Client: What surface does this nanobody cover on the target, an archaeal DUF83 domain-containing protein?

Target: MKREIISDIYDMIRKGIENYRAATDVVTKTDIYDIIEDTFNSLLKVEDDAISVEEVSRCLREAYFERKSPMERTQKQMLEVIIQRGILNTFAKPVRGEVSIESSDDNYGKNVKIRLVGTADRVEDDCVVMFRIVKELPEIPYAEHFMQMNAYLHIFNKEEGVIAYFDNDGNEVEFIVPKNEALYKETIRRVRILHTLLKNGVVPVVEPSNMCSTCPYNELCYYPSEDKERIGFWSRGRWSELRKQGSREEKVW

Starting binder: EVKLVESGGGLVQPGGSLRLSCAASGRTSSLPSIGWYRQTPGKQRDLVAGIVNPRGLKHGDSVKGRFTISRDNTKNTVYLQMNSLKPEDTAVYYCAASHKILFYEGRIDYWGQGTQVTVSS

This is the structural model for those sequences.
Amino acid sequence: MKREIISDIYDMIRKGIENYRAATDVVTKTDIYDIIEDTFNSLLKVEDDAISVEEVSRCLREAYFERKSPMERTQKQMLEVIIQRGILNTFAKPVRGEVSIESSDDNYGKNVKIRLVGTADRVEDDCVVMFRIVKELPEIPYAEHFMQMNAYLHIFNKEEGVIAYFDNDGNEVEFIVPKNEALYKETIRRVRILHTLLKNGVVPVVEPSNMCSTCPYNELCYYPSEDKERIGFWSRGRWSELRKQGSREEKVW
Amino acid sequence: EVKLVESGGGLVQPGGSLRLSCAASGRTSSLPSIGWYRQTPGKQRDLVAGIVNPRGLKHGDSVKGRFTISRDNTKNTVYLQMNSLKPEDTAVYYCAASHKILFYEGRIDYWGQGTQVTVSS
Repeated sequence: MKREIISDIYDMIRKGIENYRAATDVVTKTDIYDIIEDTFNSLLKVEDDAISVEEVSRCLREAYFERKSPMERTQKQMLEVIIQRGILNTFAKPVRGEVSIESSDDNYGKNVKIRLVGTADRVEDDCVVMFRIVKELPEIPYAEHFMQMNAYLHIFNKEEGVIAYFDNDGNEVEFIVPKNEALYKETIRRVRILHTLLKNGVVPVVEPSNMCSTCPYNELCYYPSEDKERIGFWSRGRWSELRKQGSREEKVW
Repeated sequence: EVKLVESGGGLVQPGGSLRLSCAASGRTSSLPSIGWYRQTPGKQRDLVAGIVNPRGLKHGDSVKGRFTISRDNTKNTVYLQMNSLKPEDTAVYYCAASHKILFYEGRIDYWGQGTQVTVSS
């Protein structure tokens, strides 16, 4: 376990250096920083004319700010993301997919098509697979991952998904998550909303949740606003009830 | 610890049949995934067939409809019935088992020693 993790990180760094050497005969400190930044951006790149599964599976305000006023990240922050993805890729065979979502937000009977895009960690004949590294193994899947998995199940036309969680001590748990039509309807609604608000330059309403404690846009979000009466989808009561209905743990047989 | 011992390999003519057995011993409780991989020289191990509780049976694309996996819980034994064998089925066949429901080579906890299957005239 420990040696395998170290080997995977080492291979990831080695591959990065080999790719850079193929592009130039000389490697400098500045060139290494450019490699880190380019690698990070390629992992998170979303086409301007599409909405990602990740964007609608978290707070829509966060997604809006990331597109319109992205926070700068340190080299350390970028490298942490790169390393984590590299560790997960020892099991993954990532598959990109998309689905077209029709919207009637245009005038006088015209339909607009919005591309919902995403990359699943694996797509099997019978399921979609997600791998996640977490600080604490959950008793049921985290809310963000339920939303992501359900979107992938519809994109790849599978009836069940498996979410595998790993902690920092090498422990793991696996959950089977069935397709949920009510959650997919909410995903479609969020795609339409985010698309419209991005097009019109309008900041989405607040969505208070436990995700707010680690949100990089916290200061921008909590400044005085006129929409105090709205509560987003991530309201604890509604989400908690839907989450309870949508999974089962399979580690105990 | 779990020990897996394969048997039933050998030489067979194209179009023939063969049945592999994998006897599991040791702490075999909580093994939701068990099945077979195969490897030809110089290549990675490929999934042949698996019993993945509760997801059911899983077969590699090249063996669908020809190979059948089954389990005898009273003997802690897994069988691979191989029919309509082709020369490209020639490989070392490994029994594999895992405490996890995702049955991928990188997530296999236990491997057997392997048994050779050769399909030739």

Consultant: It covers hydrophobic strands and neighbouring loops, dotted with acidic residues. Every structure and binding change here is computed, not measured. Numbering is sequential along each chain, with no antibody scheme.

Client: Rate L to F at position 102 with Y to F at position 104. In CDR3, L102 touches target V129, F131, V162 and E174, while Y104 hydrogen-bonds to target R122 and E124.

Consultant: Harmful, the prediction says. No reliable pose emerges; extra bulk or the missing hydroxyl could be responsible.

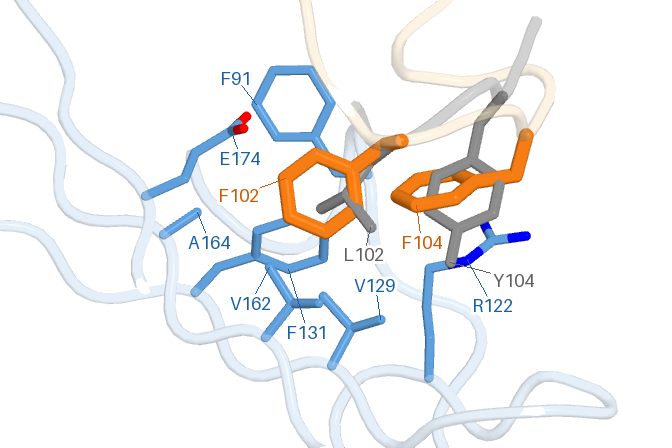
Both phenylalanine mutations near target R122, V129 and F131, with old side chains gray, new ones orange and target residues blue. In every panel, a dashed line is a polar contact in that particular model; the discussion ignores those that don't recur across predictions.

Client: Does K to I at position 58 with I to L at position 101 leave binding unchanged? K58 salt-bridges target E124 and D126; I101 touches target E174, I176 and E250.

Consultant: No, predicted binding goes up, making this the parent sequence. I58 grazes target D126, while L101 keeps I176 and a backbone hydrogen bond to E174. Salt bridges disappear, so the contacts don't explain the gain.

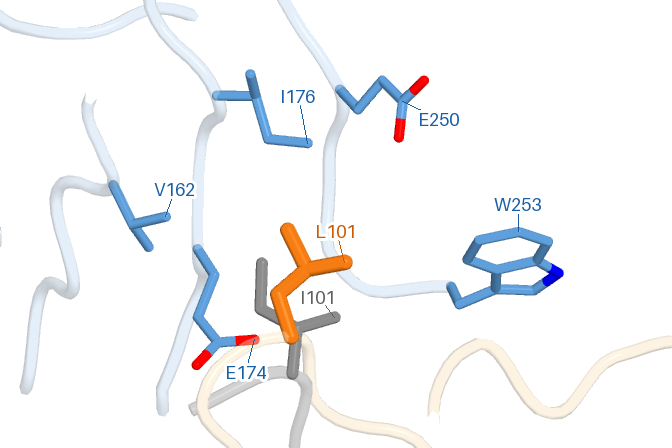
I to L at position 101, near target E174 and I176.

Client: Your verdict on R to Y at position 55 with Y to K at position 104? R55 salt-bridges target D126; Y104 lies against target R122, E124 and F131.

Consultant: A large predicted hindrance, with no dependable pose. Losing the salt bridge, the aromatic packing or both may explain it.

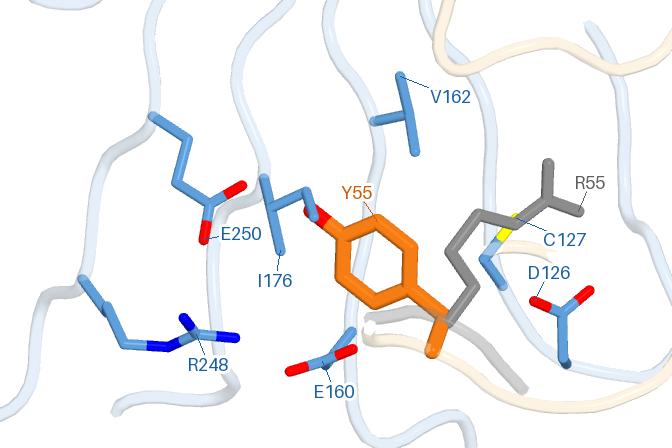
R to Y at position 55, overlaid on the parent pose near target D126.

Client: Explain how I to T at position 58 with Y to A at position 104 changes binding. I58 only brushes the target, while Y104 has those same contacts.

Consultant: It sharply erodes modelled binding and leaves placement uncertain. Removing the ring is a plausible cause, though this step doesn't isolate it.

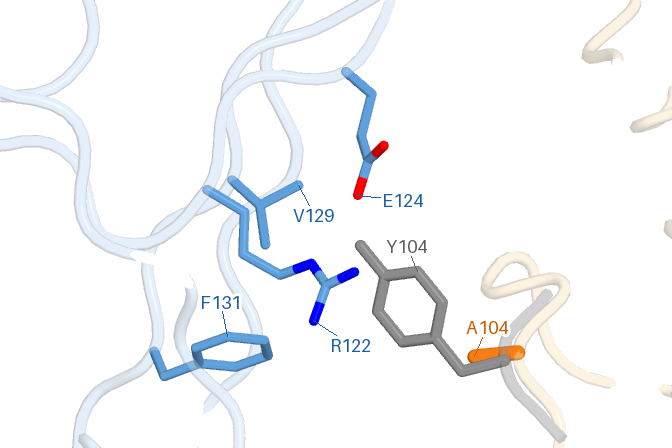
Y to A at position 104, overlaid on the parent pose near target R122, E124 and F131.

Client: Does I to H at position 58 with L to M at position 101 lose or gain affinity? I58 skims target D126; L101 rests on target E174 and I176.

Consultant: It loses much predicted affinity. Without a trustworthy pose, contacts can't say why.

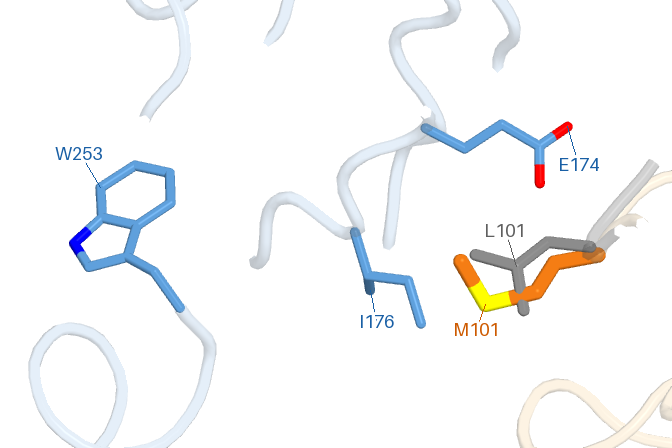
L to M at position 101, near target E174 and I176.

Client: Tell me what P to W at position 54 does to affinity. This CDR2 proline touches target I176.

Consultant: Lowers it, as modelled. W54 finds no lasting contact and the binder shifts: R55 trades target D126 for E160, and Y104 loses its hydrogen bond to target R122. Tryptophan may fit this spot poorly.

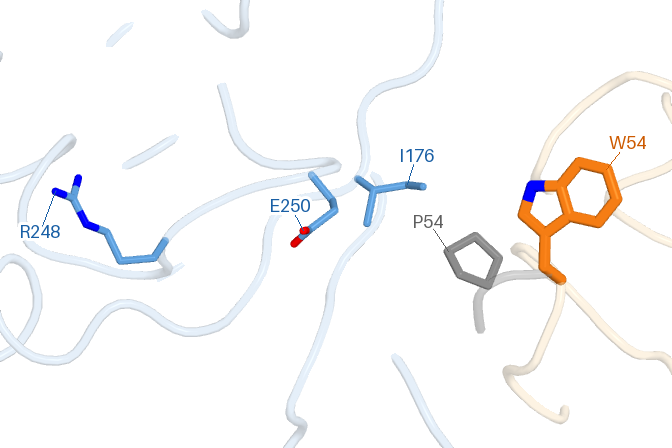
P to W at position 54, near target I176, R248 and E250.

Client: Rate L to N at position 101 with R to S at position 107. L101 contacts target E174 and I176; R107 salt-bridges target E172 and E174.

Consultant: Very harmful, by prediction, with no settled pose. Giving up hydrophobic packing and a complementary charge could each contribute.

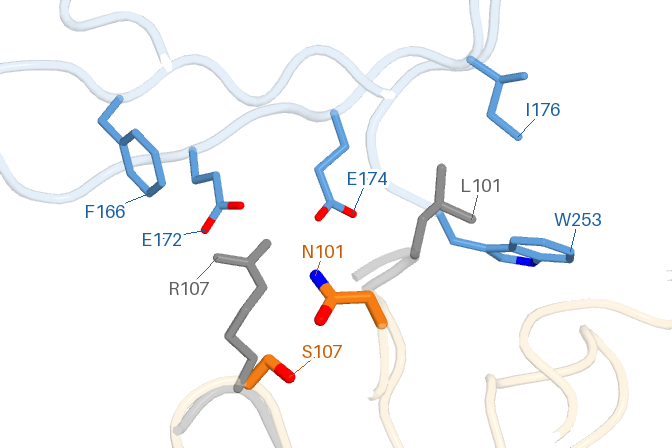
L to N at position 101 and R to S at position 107, overlaid on the parent pose near target E172, E174 and I176.

Client: Does S to N at position 30 with L to R at position 102 leave binding unchanged? S30 has no stable contact; L102 sits on target V129, F131 and V162.

Consultant: No, computed binding drops steeply. The pose is unresolved, but that hydrophobic patch probably resists a charge.

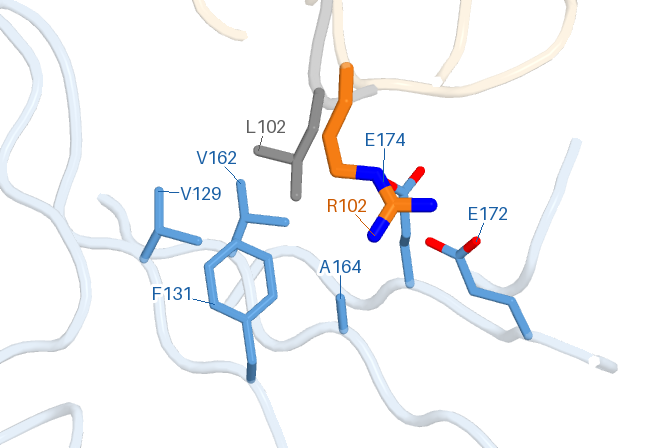
L to R at position 102, overlaid on the parent pose near target V129, F131 and V162.

Client: Is S to R at position 29 with L to F at position 102 a help, a hindrance or neither? S29 lacks a steady partner; L102 occupies that patch.

Consultant: A major predicted hindrance, without a reliable pose. Both steps containing F102 fare badly, suggesting crowding, though neither tests it alone.

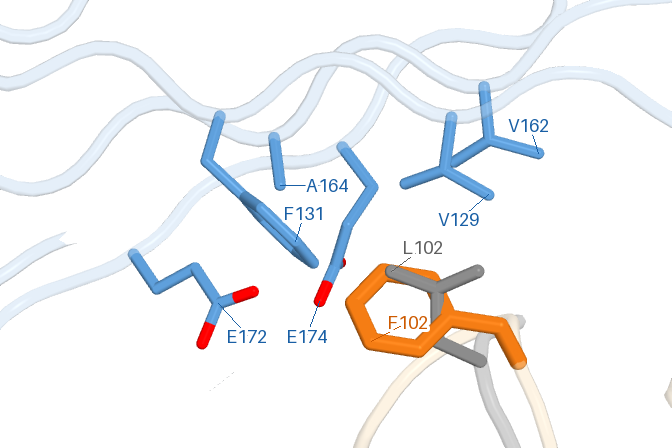
L to F at position 102, near target V129, F131 and V162.

Client: Explain how G to M at position 56 changes binding. This CDR2 glycine makes no lasting contact.

Consultant: It boosts predicted binding and joins the parent sequence. M56 reaches target D126, C127, V162 and I176. The binder shifts, and L57 forms a backbone-to-backbone hydrogen bond with target D126. These gains probably outweigh losing P54's packing and R55's salt bridge.

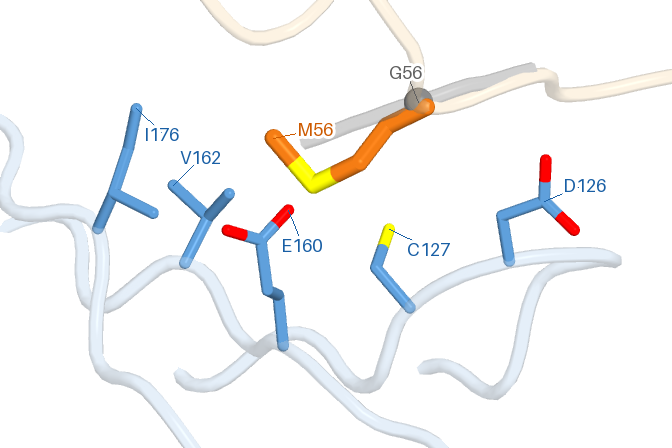
G to M at position 56, near target C127, V162 and I176, with the old binder overlaid on the new pose.

Client: Given those methionine contacts, does M to I at position 56 lose or gain affinity?

Consultant: Neither, by prediction, so M56 stays. I56 touches target D126, C127, E160 and I176, suggesting another hydrophobic shape can serve.

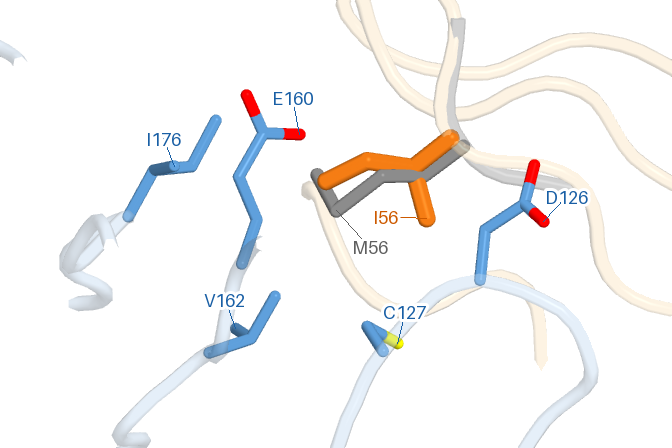
M to I at position 56, near target C127, E160 and I176.

Client: Tell me what S to D at position 33 does to affinity. This CDR1 serine has no regular target partner.

Consultant: Lowers it greatly in the model, leaving no credible pose. Repulsion from the acidic surface is conceivable, but contacts don't establish a cause.

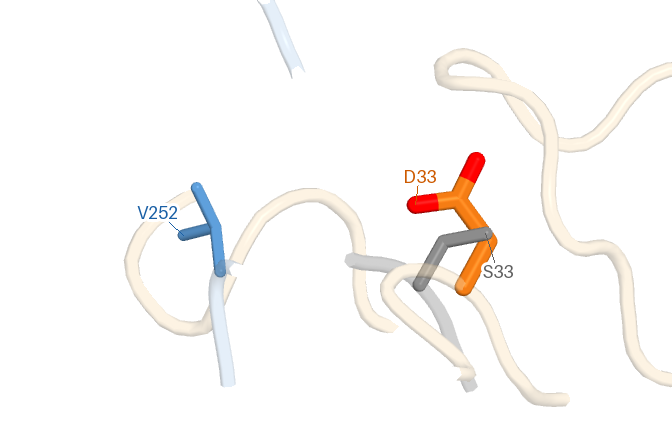
S to D at position 33, near target V252.

Client: Rate M to R at position 56 with H to R at position 59. M56 covers target D126, C127, V162 and I176; H59 hydrogen-bonds to target D125.

Consultant: Very harmful to expected binding. R56 salt-bridges target D126 but leaves V162 and I176, R59 has no stable contact, and binder L57 loses its backbone bonds. One charge pair apparently cannot repay those losses.

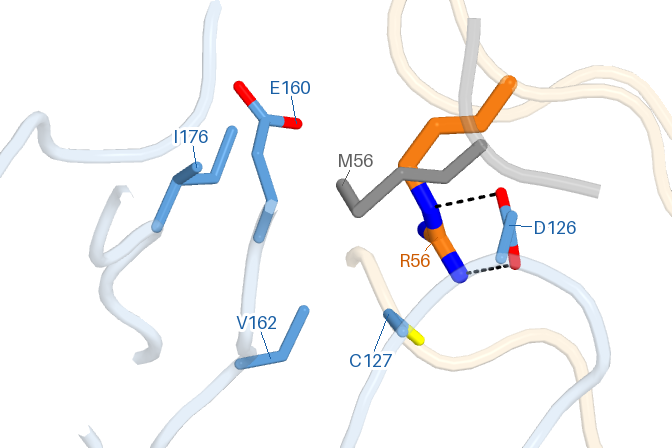
M to R at position 56, near target D126, V162 and I176.

Client: Does P to K at position 32 with P to D at position 54 leave binding unchanged? P32 grazes target V252; P54 now lacks a steady contact.

Consultant: No, predicted binding rises, and both enter the parent sequence. Neither new residue holds the target, but binder R55 now salt-bridges target E160, which M56 also touches. The benefit may be indirect, through altered loop shape.

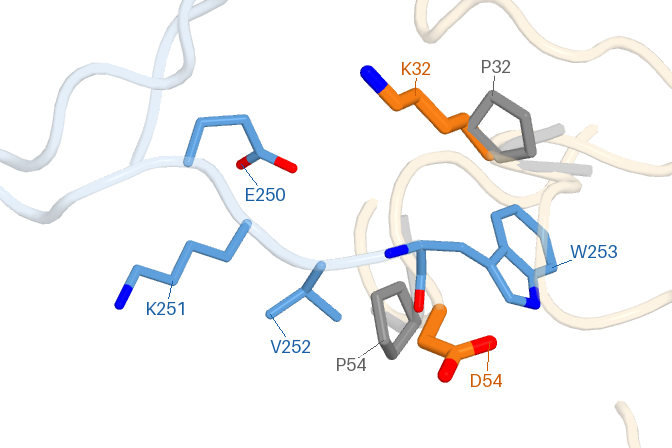
P to K at position 32 and P to D at position 54, with target E250 through W253.

Client: Your verdict on L to H at position 57 with L to Y at position 101? L57's backbone bonds to target D126; L101 touches target V162, E174 and I176.

Consultant: Neither help nor hindrance, as computed, so the parent sequence stands. H57 adds a hydrogen bond to target D126, while Y101 loses V162. Both retain their backbone bonds, perhaps explaining the tolerance.

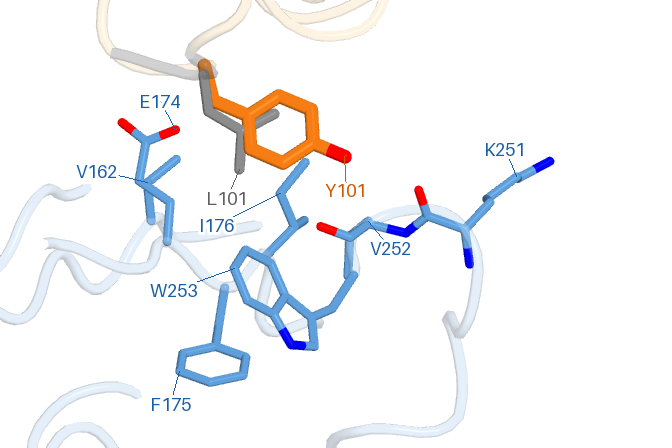
L to Y at position 101, near target V162, E174 and I176.

Client: Which design ranks best overall?

Consultant: This one: EVKLVESGGGLVQPGGSLRLSCAASGRTSSLKSIGWYRQTPGKQRDLVAGIVNDRMLIHGDSVKGRFTISRDNTKNTVYLQMNSLKPEDTAVYYCAASHKLLFYEGRIDYWGQGTQVTVSS

It carries K32, D54, M56, I58 and L101, and is predicted to bind far better than the start.

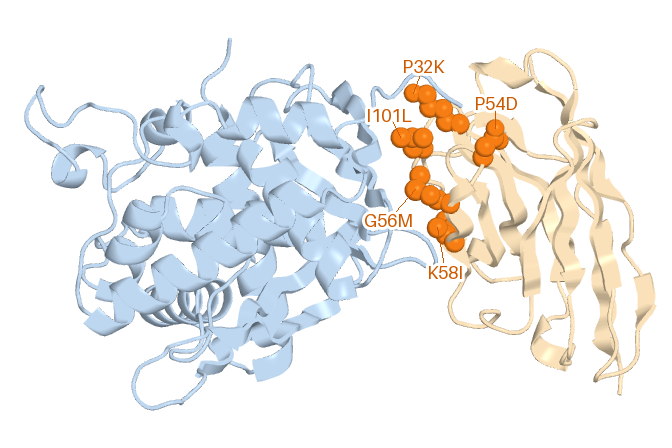
The final complex, with the target pale blue, the binder pale orange and changed side chains as orange spheres.

Client: What does this target want from a binder?

Consultant: The predictions favor hydrophobic packing ringed by polar partners. On the binder, that means methionine or isoleucine at 56 against target C127 and I176, leucine at 102 on target V129, F131 and V162, and tyrosine at 104 beside target R122 and E124. Leucine, or perhaps tyrosine, suits 101.

Preserve the backbone bonds from binder 57 to target D126, and from 101 and 102 to target E174. In the best model, binder R55, K64 and R107 pair with target acids, and H59 hydrogen-bonds to target D125.

Avoid tryptophan at 54 and aspartate at 33. Charge at 56 or 102, phenylalanine at 102 and replacing Y104 also look unfavorable, though that evidence comes from paired mutations.